Mutations in a nanobody designed against CcmA

The target is the bacterial cell shape determination protein CcmA.

Target sequence: MKSESDLKIEKLLKKGVKIPNPESIEIGPEVDTNRISGDGVVIYSGCKIFGRSMLILQGSILGYEGPVTIESCQIGPHVELKGGFFRNAVFLKKSSMGSGANVREGTILEEESSGRPPRL

Starting nanobody, numbered sequentially along the chain: QVQLQESGGGLVQAGGSLRLSCAASRSIFSNYVINWYRQPPGMQRELVATITTDGDTLYADSVKGRFTISRDRARNTVYLQMNSLKPEDTGVYYCNANRVVGLRLTDNEYWGQGTQVTVSS

In silico complex, binder last:
């Protein structure tokens, strides 16, 4: 019997999302797969994706260095989230965040920036 | 409070074009992702197009290359240009705004009333 997550994963694969280890990821029940681009998006092992406002635009890569758990984030084109936890945040195009990140509400990562602990 | 009002729907022959408008009651483009959804007869509502706060766009596969979402900041209006219309595009089209930025924790999703699009063969 296929779970709702498994059905969503199949839909993502069909539209072109690269998921090297499909049985290792989880897609929450409120996630609309239409909000995830099939163009150049890669979701690596162990990633968990939640929230009905979740948005992932083309060319974005999740979890290359370690699993990403993400909820209700808006991910612009060509964003790289290398590992960690992300919730209620916006990542503008070509930004990146290194592994081990713990990003919470209200964070906006500016266009083309790379994430390290914020400079004050 | 944001109020959204759609217009521009109607009856059109297959292959034709329509432009839908979604007028917002106040300035919204800095804080809201704007979406067009449609509900075909007897079916669930489905996403058609999205425009982000930064102006990036996303389209459903079924409309790519035929539909274009755009905005006019001065008029607080989002448009959906629909070209090469097919009978399968028939449905009620809804404008939707989702808040994506800030520290407000309230439910900040707004829907318009919908506008009917009917594509005859």
């Amino acid at each position: 019997m296929k779970s709702e997550s498994d059905l969503k994963i199949e839909k993502l694969l069909k539209k072109g999302v690269k998921i090297p280890n499909p049985e290792s990821i989880e897609i929450g029940p409120e996630v609309d797969t239409n909000r995830i681009s099939g163009d150049g998006v890669v979701i690596y092992s162990g990633c968990k994706i939640f929230g009905r406002s979740m948005l992932i635009l083309q060319g974005s890569i999740l979890g290359y260095e370690g699993p990403v758990t993400i909820e209700s984030c808006q991910i612009g084109p060509h964003v790289e989230l290398k590992g960690g936890f992300f919730r209620n945040a916006v990542f503008l195009k070509k930004s990146s965040m290194g592994s081990g990140a713990n990003v919470r509400e209200g964070t906006i990562l500016e266009e083309e920036s790379s994430g390290r602990p914020p400079r004050l | 409070q944001v109020q959204l009002q759609e217009s521009g729907g109607g009856l059109v022959q297959a292959g034709g074009s329509l432009r839908l408008s979604c007028a917002a009651s106040r300035s919204i483009f800095s804080n809201y992702v704007i979406n067009w959804y449609r509900q075909p007869p007897g079916m669930q509502r489905e996403l058609v197009a999205t425009i982000t706060t930064d102006g990036d766009t996303l389209y459903a596969d079924s409309v790519k290359g035929r539909f274009t979402i755009s905005r006019d900041r001065a008029r607080n209006t989002v448009y959906l240009q629909m070209n090469s219309l097919k009978p399968e595009d028939t449905g009620v089209y809804y404008c939707n705004a989702n808040r994506v930025v800030g520290l407000r924790l309230t439910d900040n999703e707004y829907w318009g009333q919908g506008t009917q699009v009917t594509v005859s063969s």

All structures and outcomes described here are computed predictions, and none has been checked by experiment.

The first variant is V33I+E109K. In the starting binder, Val33 in CDR1 grazes target Gln74, and Glu109 in CDR3 forms a salt bridge with target Arg52. Predicted affinity increases greatly, and both mutations are kept. The larger Ile33 packs against Gln74, while Lys109 hydrogen-bonds to target Ser53 despite the like charge of Arg52 nearby. Binder Leu103 now packs against target Val90 and Leu92, and binder Leu105 gains a backbone hydrogen bond with target Asn88. A better-seated CDR3 may outweigh the lost salt bridge, though neither mutation can be credited alone.

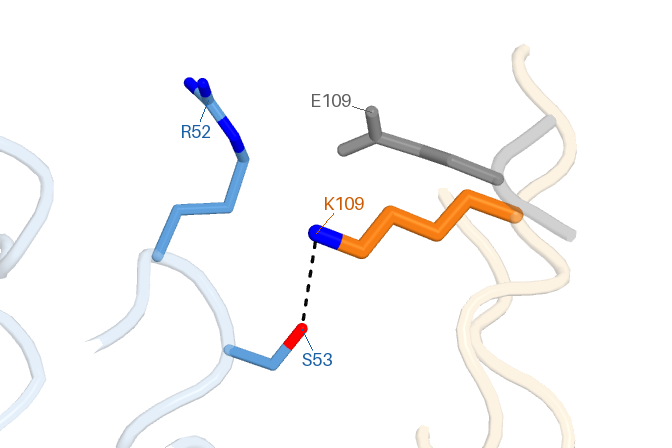
E109K beside target Arg52 and Ser53, with the old side chain gray, the new one orange and target residues blue. Each close-up shows one of several predicted models, with close polar atoms joined by dashes; only those that persist from model to model count as bonds in the text.

In T57L+L105P, CDR2 residue Thr57 lightly touches target Leu57 and Gln58, and Leu105 packs against target Cys73 and Asn88 alongside its backbone bond. The variant is predicted to bind much worse than the best design so far and is dropped. No reliable pose emerges, but losing leucine's fit at 105 is a plausible cause.

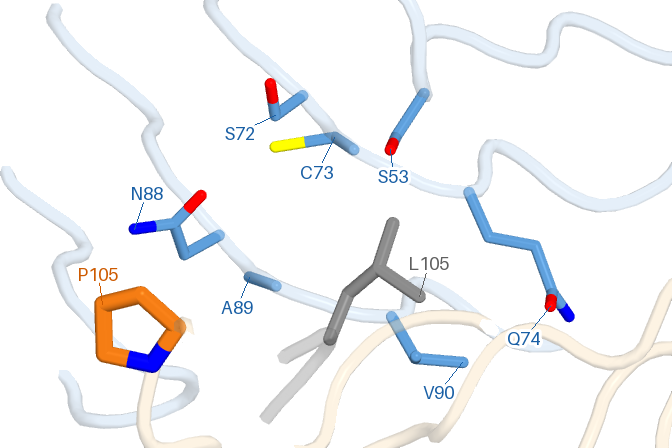
L105P overlaid on the earlier pose, near target Cys73 and Asn88.

D54E+D56E lengthens two acidic side chains in CDR2. Asp54 skims target Gln74, Leu92 and Lys93, while Asp56 rests on target Leu57 and Pro77 and forms a salt bridge with Lys93. The modelled interaction gets stronger, and the pair is carried forward. Glu54 packs against Leu92, and Glu56 keeps Leu57 and Pro77 but loses the salt bridge. Framework Ala60 and Asp61 gain contacts with target Asn34 and Lys15, respectively. The extra methylene groups may suit these nonpolar surfaces.

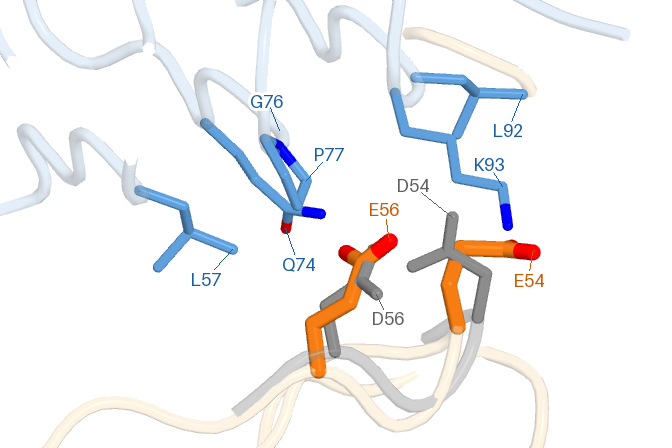
D54E and D56E with target Leu57, Pro77, Leu92 and Lys93.

L58T+L103Y replaces Leu58 in CDR2, which lies against target Arg35, Ser37 and Leu57, and Leu103, whose backbone hydrogen-bonds to that of target Val90. This variant comes out far behind in the prediction and is discarded. No dependable complex is modelled. Threonine may cover too little surface, or tyrosine may fit poorly where leucine sat.

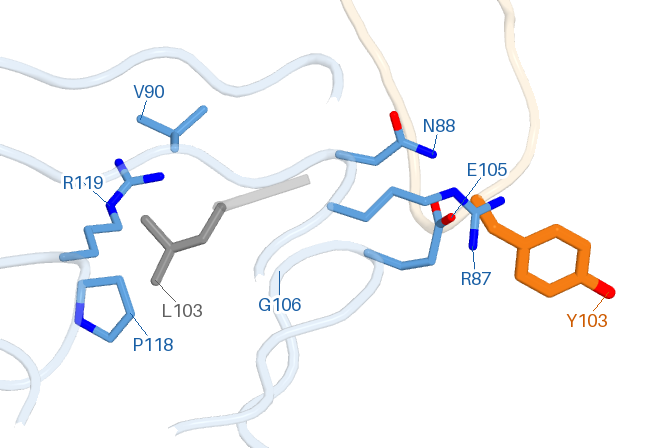
L103Y placed on the earlier pose, near target Asn88, Val90 and Glu105.

T50N alters a CDR2 threonine that only brushes target Arg35 and Leu55. Predicted affinity decreases sharply, so Thr50 stays. The variant has no convincing pose, and such light contacts do not explain the loss. Threonine's branched shape may support the binder's own strand.

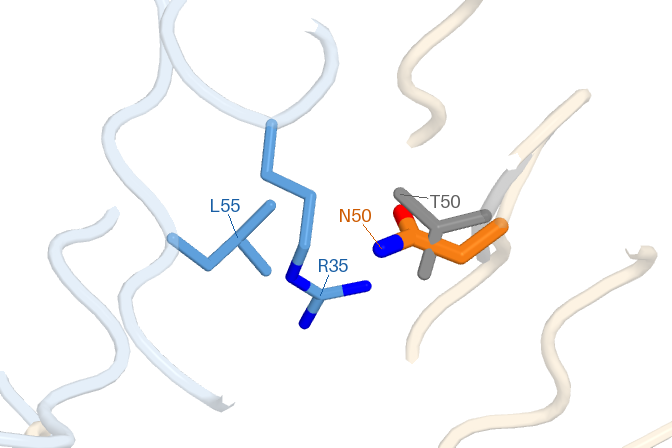
T50N superimposed on the earlier pose, with target Arg35 and Leu55.

G102W+L103D changes adjacent CDR3 residues: Gly102, which has no lasting target contact, and Leu103, bonded through its backbone to target Val90. The modelled interaction becomes much weaker, and neither mutation is kept. The binding mode is uncertain. The loop may need glycine's flexibility, leucine's nonpolar side chain, or both.

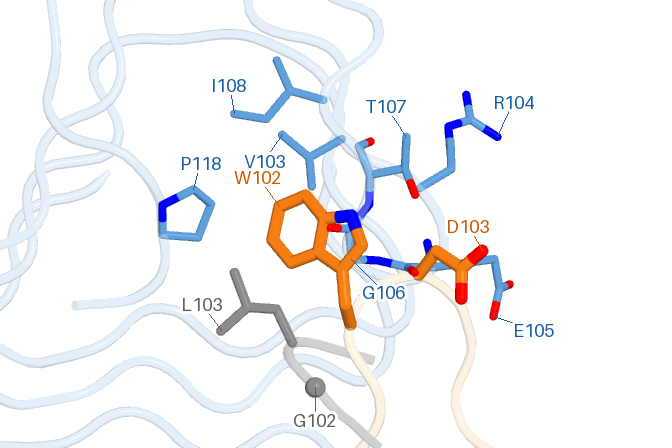
G102W and L103D on the earlier pose, near target Arg104, Glu105 and Gly106.

L105W puts tryptophan in place of the leucine lying against target Cys73 and Asn88. The binder is predicted to bind far worse, and Leu105 is retained. No credible pose is found. Since this mutation acts alone, hydrophobicity is evidently not enough here, and the site probably selects for shape.

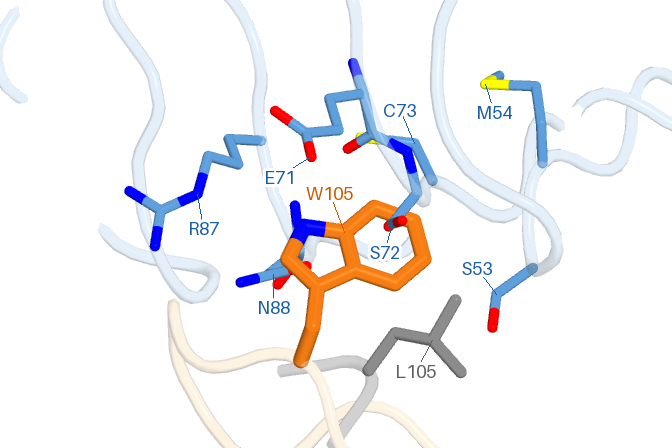
L105W overlaid on the earlier pose, near target Ser72, Cys73 and Asn88.

T53R replaces a CDR2 threonine in marginal contact with target Gln74. It comes out ahead in the prediction and joins the best design so far. Arg53 itself only grazes target Val90, but binder Glu54 gains a hydrogen bond to Gln74, and binder Asn98 gains one to target Ser53. The benefit therefore seems indirect, perhaps through a small shift of the loops.

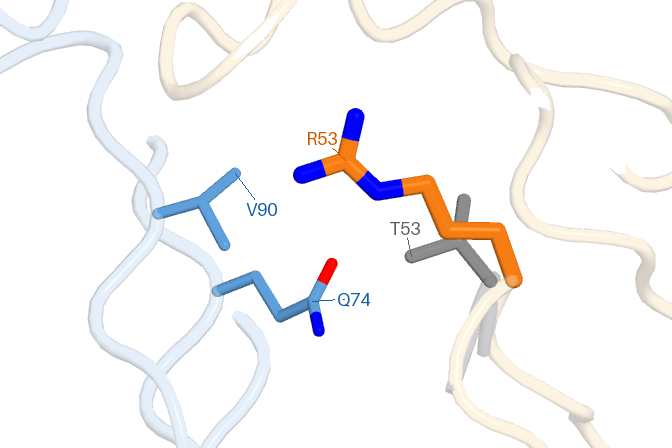
T53R with target Gln74 and Val90.

In Y32F+T57I, Tyr32 in CDR1 makes no persistent target contact, and Thr57 just reaches target Leu57. Predicted affinity increases, and both mutations are adopted. Neither new side chain touches the target consistently, so contacts do not explain the gain. An effect on the binder's own conformation is possible.

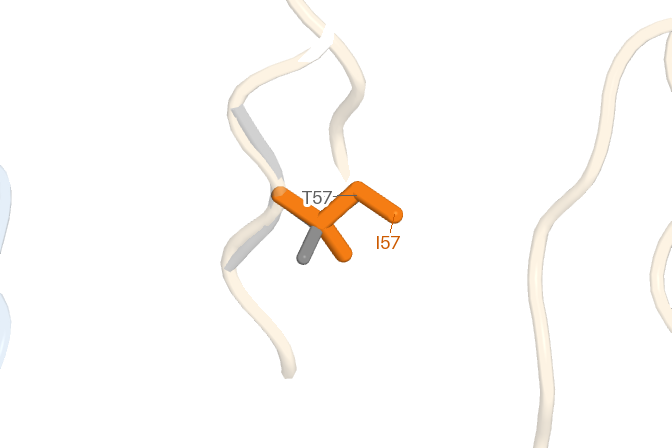
T57I, with no target residue close enough to be drawn.

T52S+L105Y involves Thr52 in CDR2, packed against target Gln74, and Leu105 at target Cys73 and Asn88. The variant falls far behind the best design so far in the prediction and is set aside. It cannot be placed reliably. Tyrosine may be a misfit like tryptophan, although the methyl group lost at 52 could also matter.

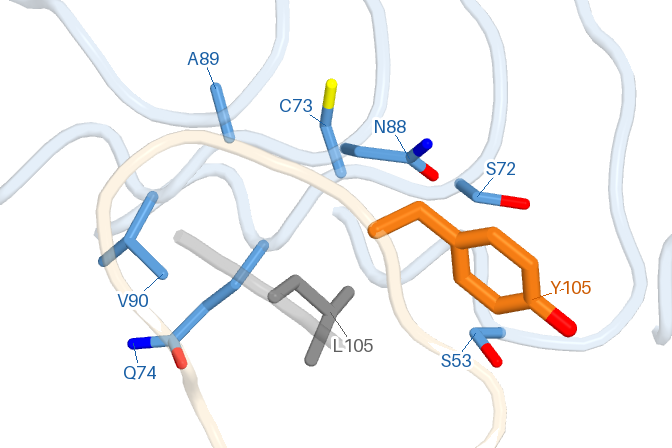
L105Y placed on the earlier pose, near target Cys73, Gln74 and Asn88.

N35L+L103S replaces Asn35 in CDR1, which hydrogen-bonds to target Arg35, and Leu103, which packs against target Val90 and Leu92 besides making its backbone bond. The modelled interaction weakens greatly, and the variant is dropped. No trustworthy pose results. Either change could be responsible, since leucine cannot make asparagine's side-chain hydrogen bond and serine offers little nonpolar surface.

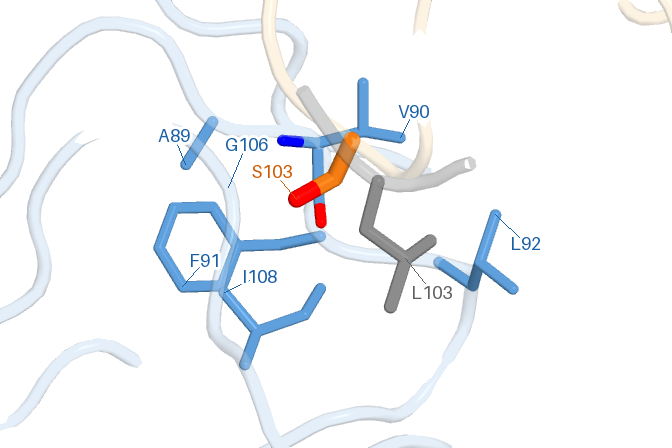
L103S on the earlier pose, near target Val90 and Leu92.

K109Y exchanges the lysine that sits near target Arg52 and hydrogen-bonds to target Ser53. Predicted affinity is essentially unchanged, and Lys109 stays. Tyr109 keeps a hydrogen bond to Ser53 and packs against both residues, and the backbone of binder Leu105 gains a further bond to target Asn88. This suggests that the positive charge at 109 is neither needed nor very costly.

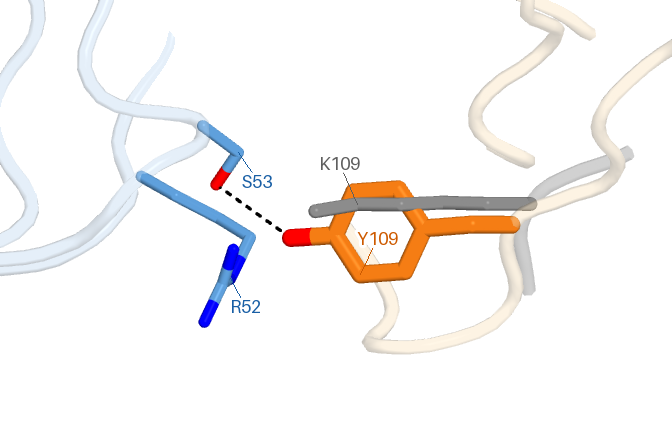
K109Y beside target Arg52 and Ser53.

E54W+L105T changes Glu54, which hydrogen-bonds to target Gln74 and packs against target Leu92, together with Leu105 at target Cys73 and Asn88. It is predicted to bind much worse and is not kept. The pose is unresolved. Tryptophan may disrupt the bond to Gln74, and threonine may be too short to replace leucine.

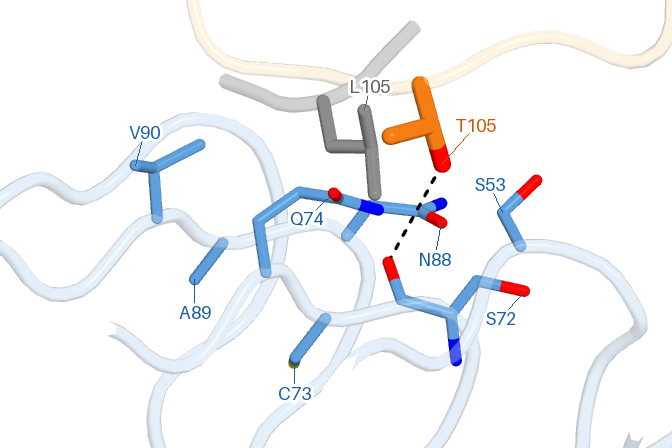
L105T with target Cys73, Gln74 and Asn88.

L58Q+L105T substitutes Leu58, now lying across target Arg35, Ile36, Ser37 and Leu57, and again the leucine at target Cys73 and Asn88. Predicted affinity decreases steeply, so both leucines remain. With no reliable complex to inspect, the likely cause is lost nonpolar packing at one or both sites.

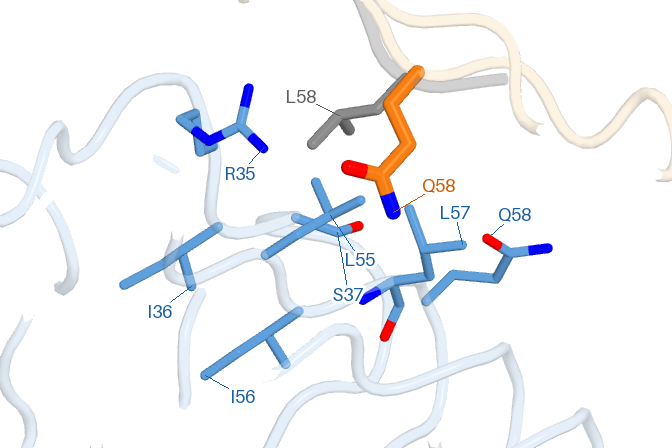
L58Q overlaid on the earlier pose, near target Arg35, Ile36, Ser37 and Leu57.

L58A+N98R shortens Leu58 on that same patch and replaces Asn98 in CDR3, which hydrogen-bonds to target Ser53. The prediction puts this variant far behind, and it is discarded. Its placement is uncertain. Alanine would leave the patch largely uncovered, while arginine may be too long to preserve the bond to Ser53.

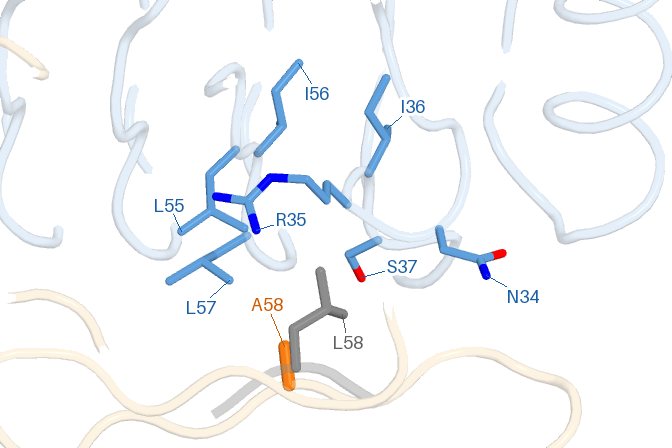
L58A superimposed on the earlier pose, near target Arg35, Ile36, Ser37 and Leu57.

L103N+L105I alters the CDR3 leucines that meet target Val90 and Leu92 and target Cys73 and Asn88, respectively. The modelled interaction gets far weaker, and neither mutation is adopted. No dependable pose is obtained. Asparagine is polar, and isoleucine branches closer to the backbone than leucine, so either could unseat the loop.

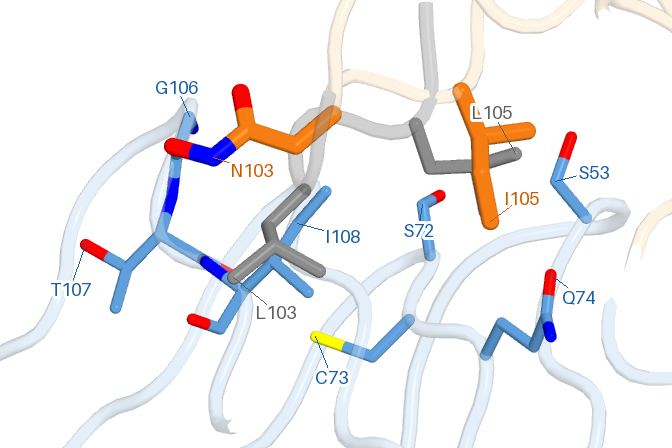
L103N and L105I near target Cys73, Gln74 and Gly106.

The best design overall carries Y32F+V33I+T53R+D54E+D56E+T57I+E109K. It has a confidently modelled interface and is predicted to bind far better than the starting nanobody.

Final sequence: QVQLQESGGGLVQAGGSLRLSCAASRSIFSNFIINWYRQPPGMQRELVATITREGEILYADSVKGRFTISRDRARNTVYLQMNSLKPEDTGVYYCNANRVVGLRLTDNKYWGQGTQVTVSS

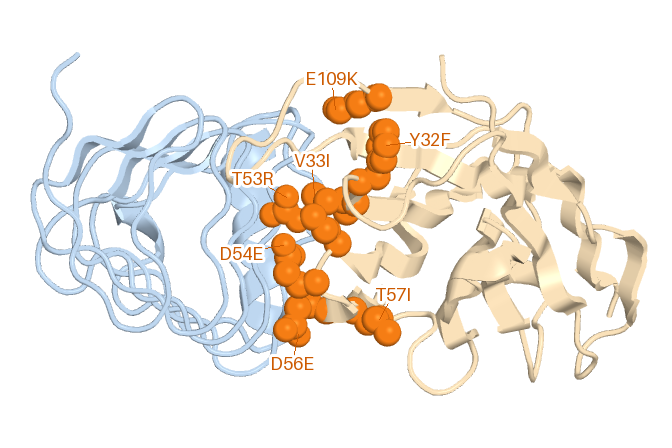
The final complex, with the target pale blue, the binder pale orange and side chains that differ from the start as orange spheres.

Against this loop-rich surface of CcmA, the predictions favor leucine at three binder positions: 58 across target Arg35 to Ser37 and Leu57, 103 on target Val90 and Leu92, and 105 on target Cys73 and Asn88. The latter two also make backbone hydrogen bonds to the target. Around them, the favored design sets Ile33, Thr52 and Glu54 against target Gln74, and Glu56 against target Leu57 and Pro77. Binder Asn35 and Tyr37 hydrogen-bond to target Arg35, framework Leu47 packs against target Asn34 and Arg35, and Asn98 and either lysine or tyrosine at 109 hydrogen-bond to target Ser53. Arg53 and the Phe32 and Ile57 pair are favored despite little direct contact, whereas the salt bridges to target Arg52 and Lys93 appear dispensable.

The predictions argue most directly against asparagine at binder position 50 and tryptophan at 105. They also discourage smaller, polar or aromatic replacements for the three leucines: every variant that changes one of them is predicted to bind far worse, although all but L105W carry a second mutation.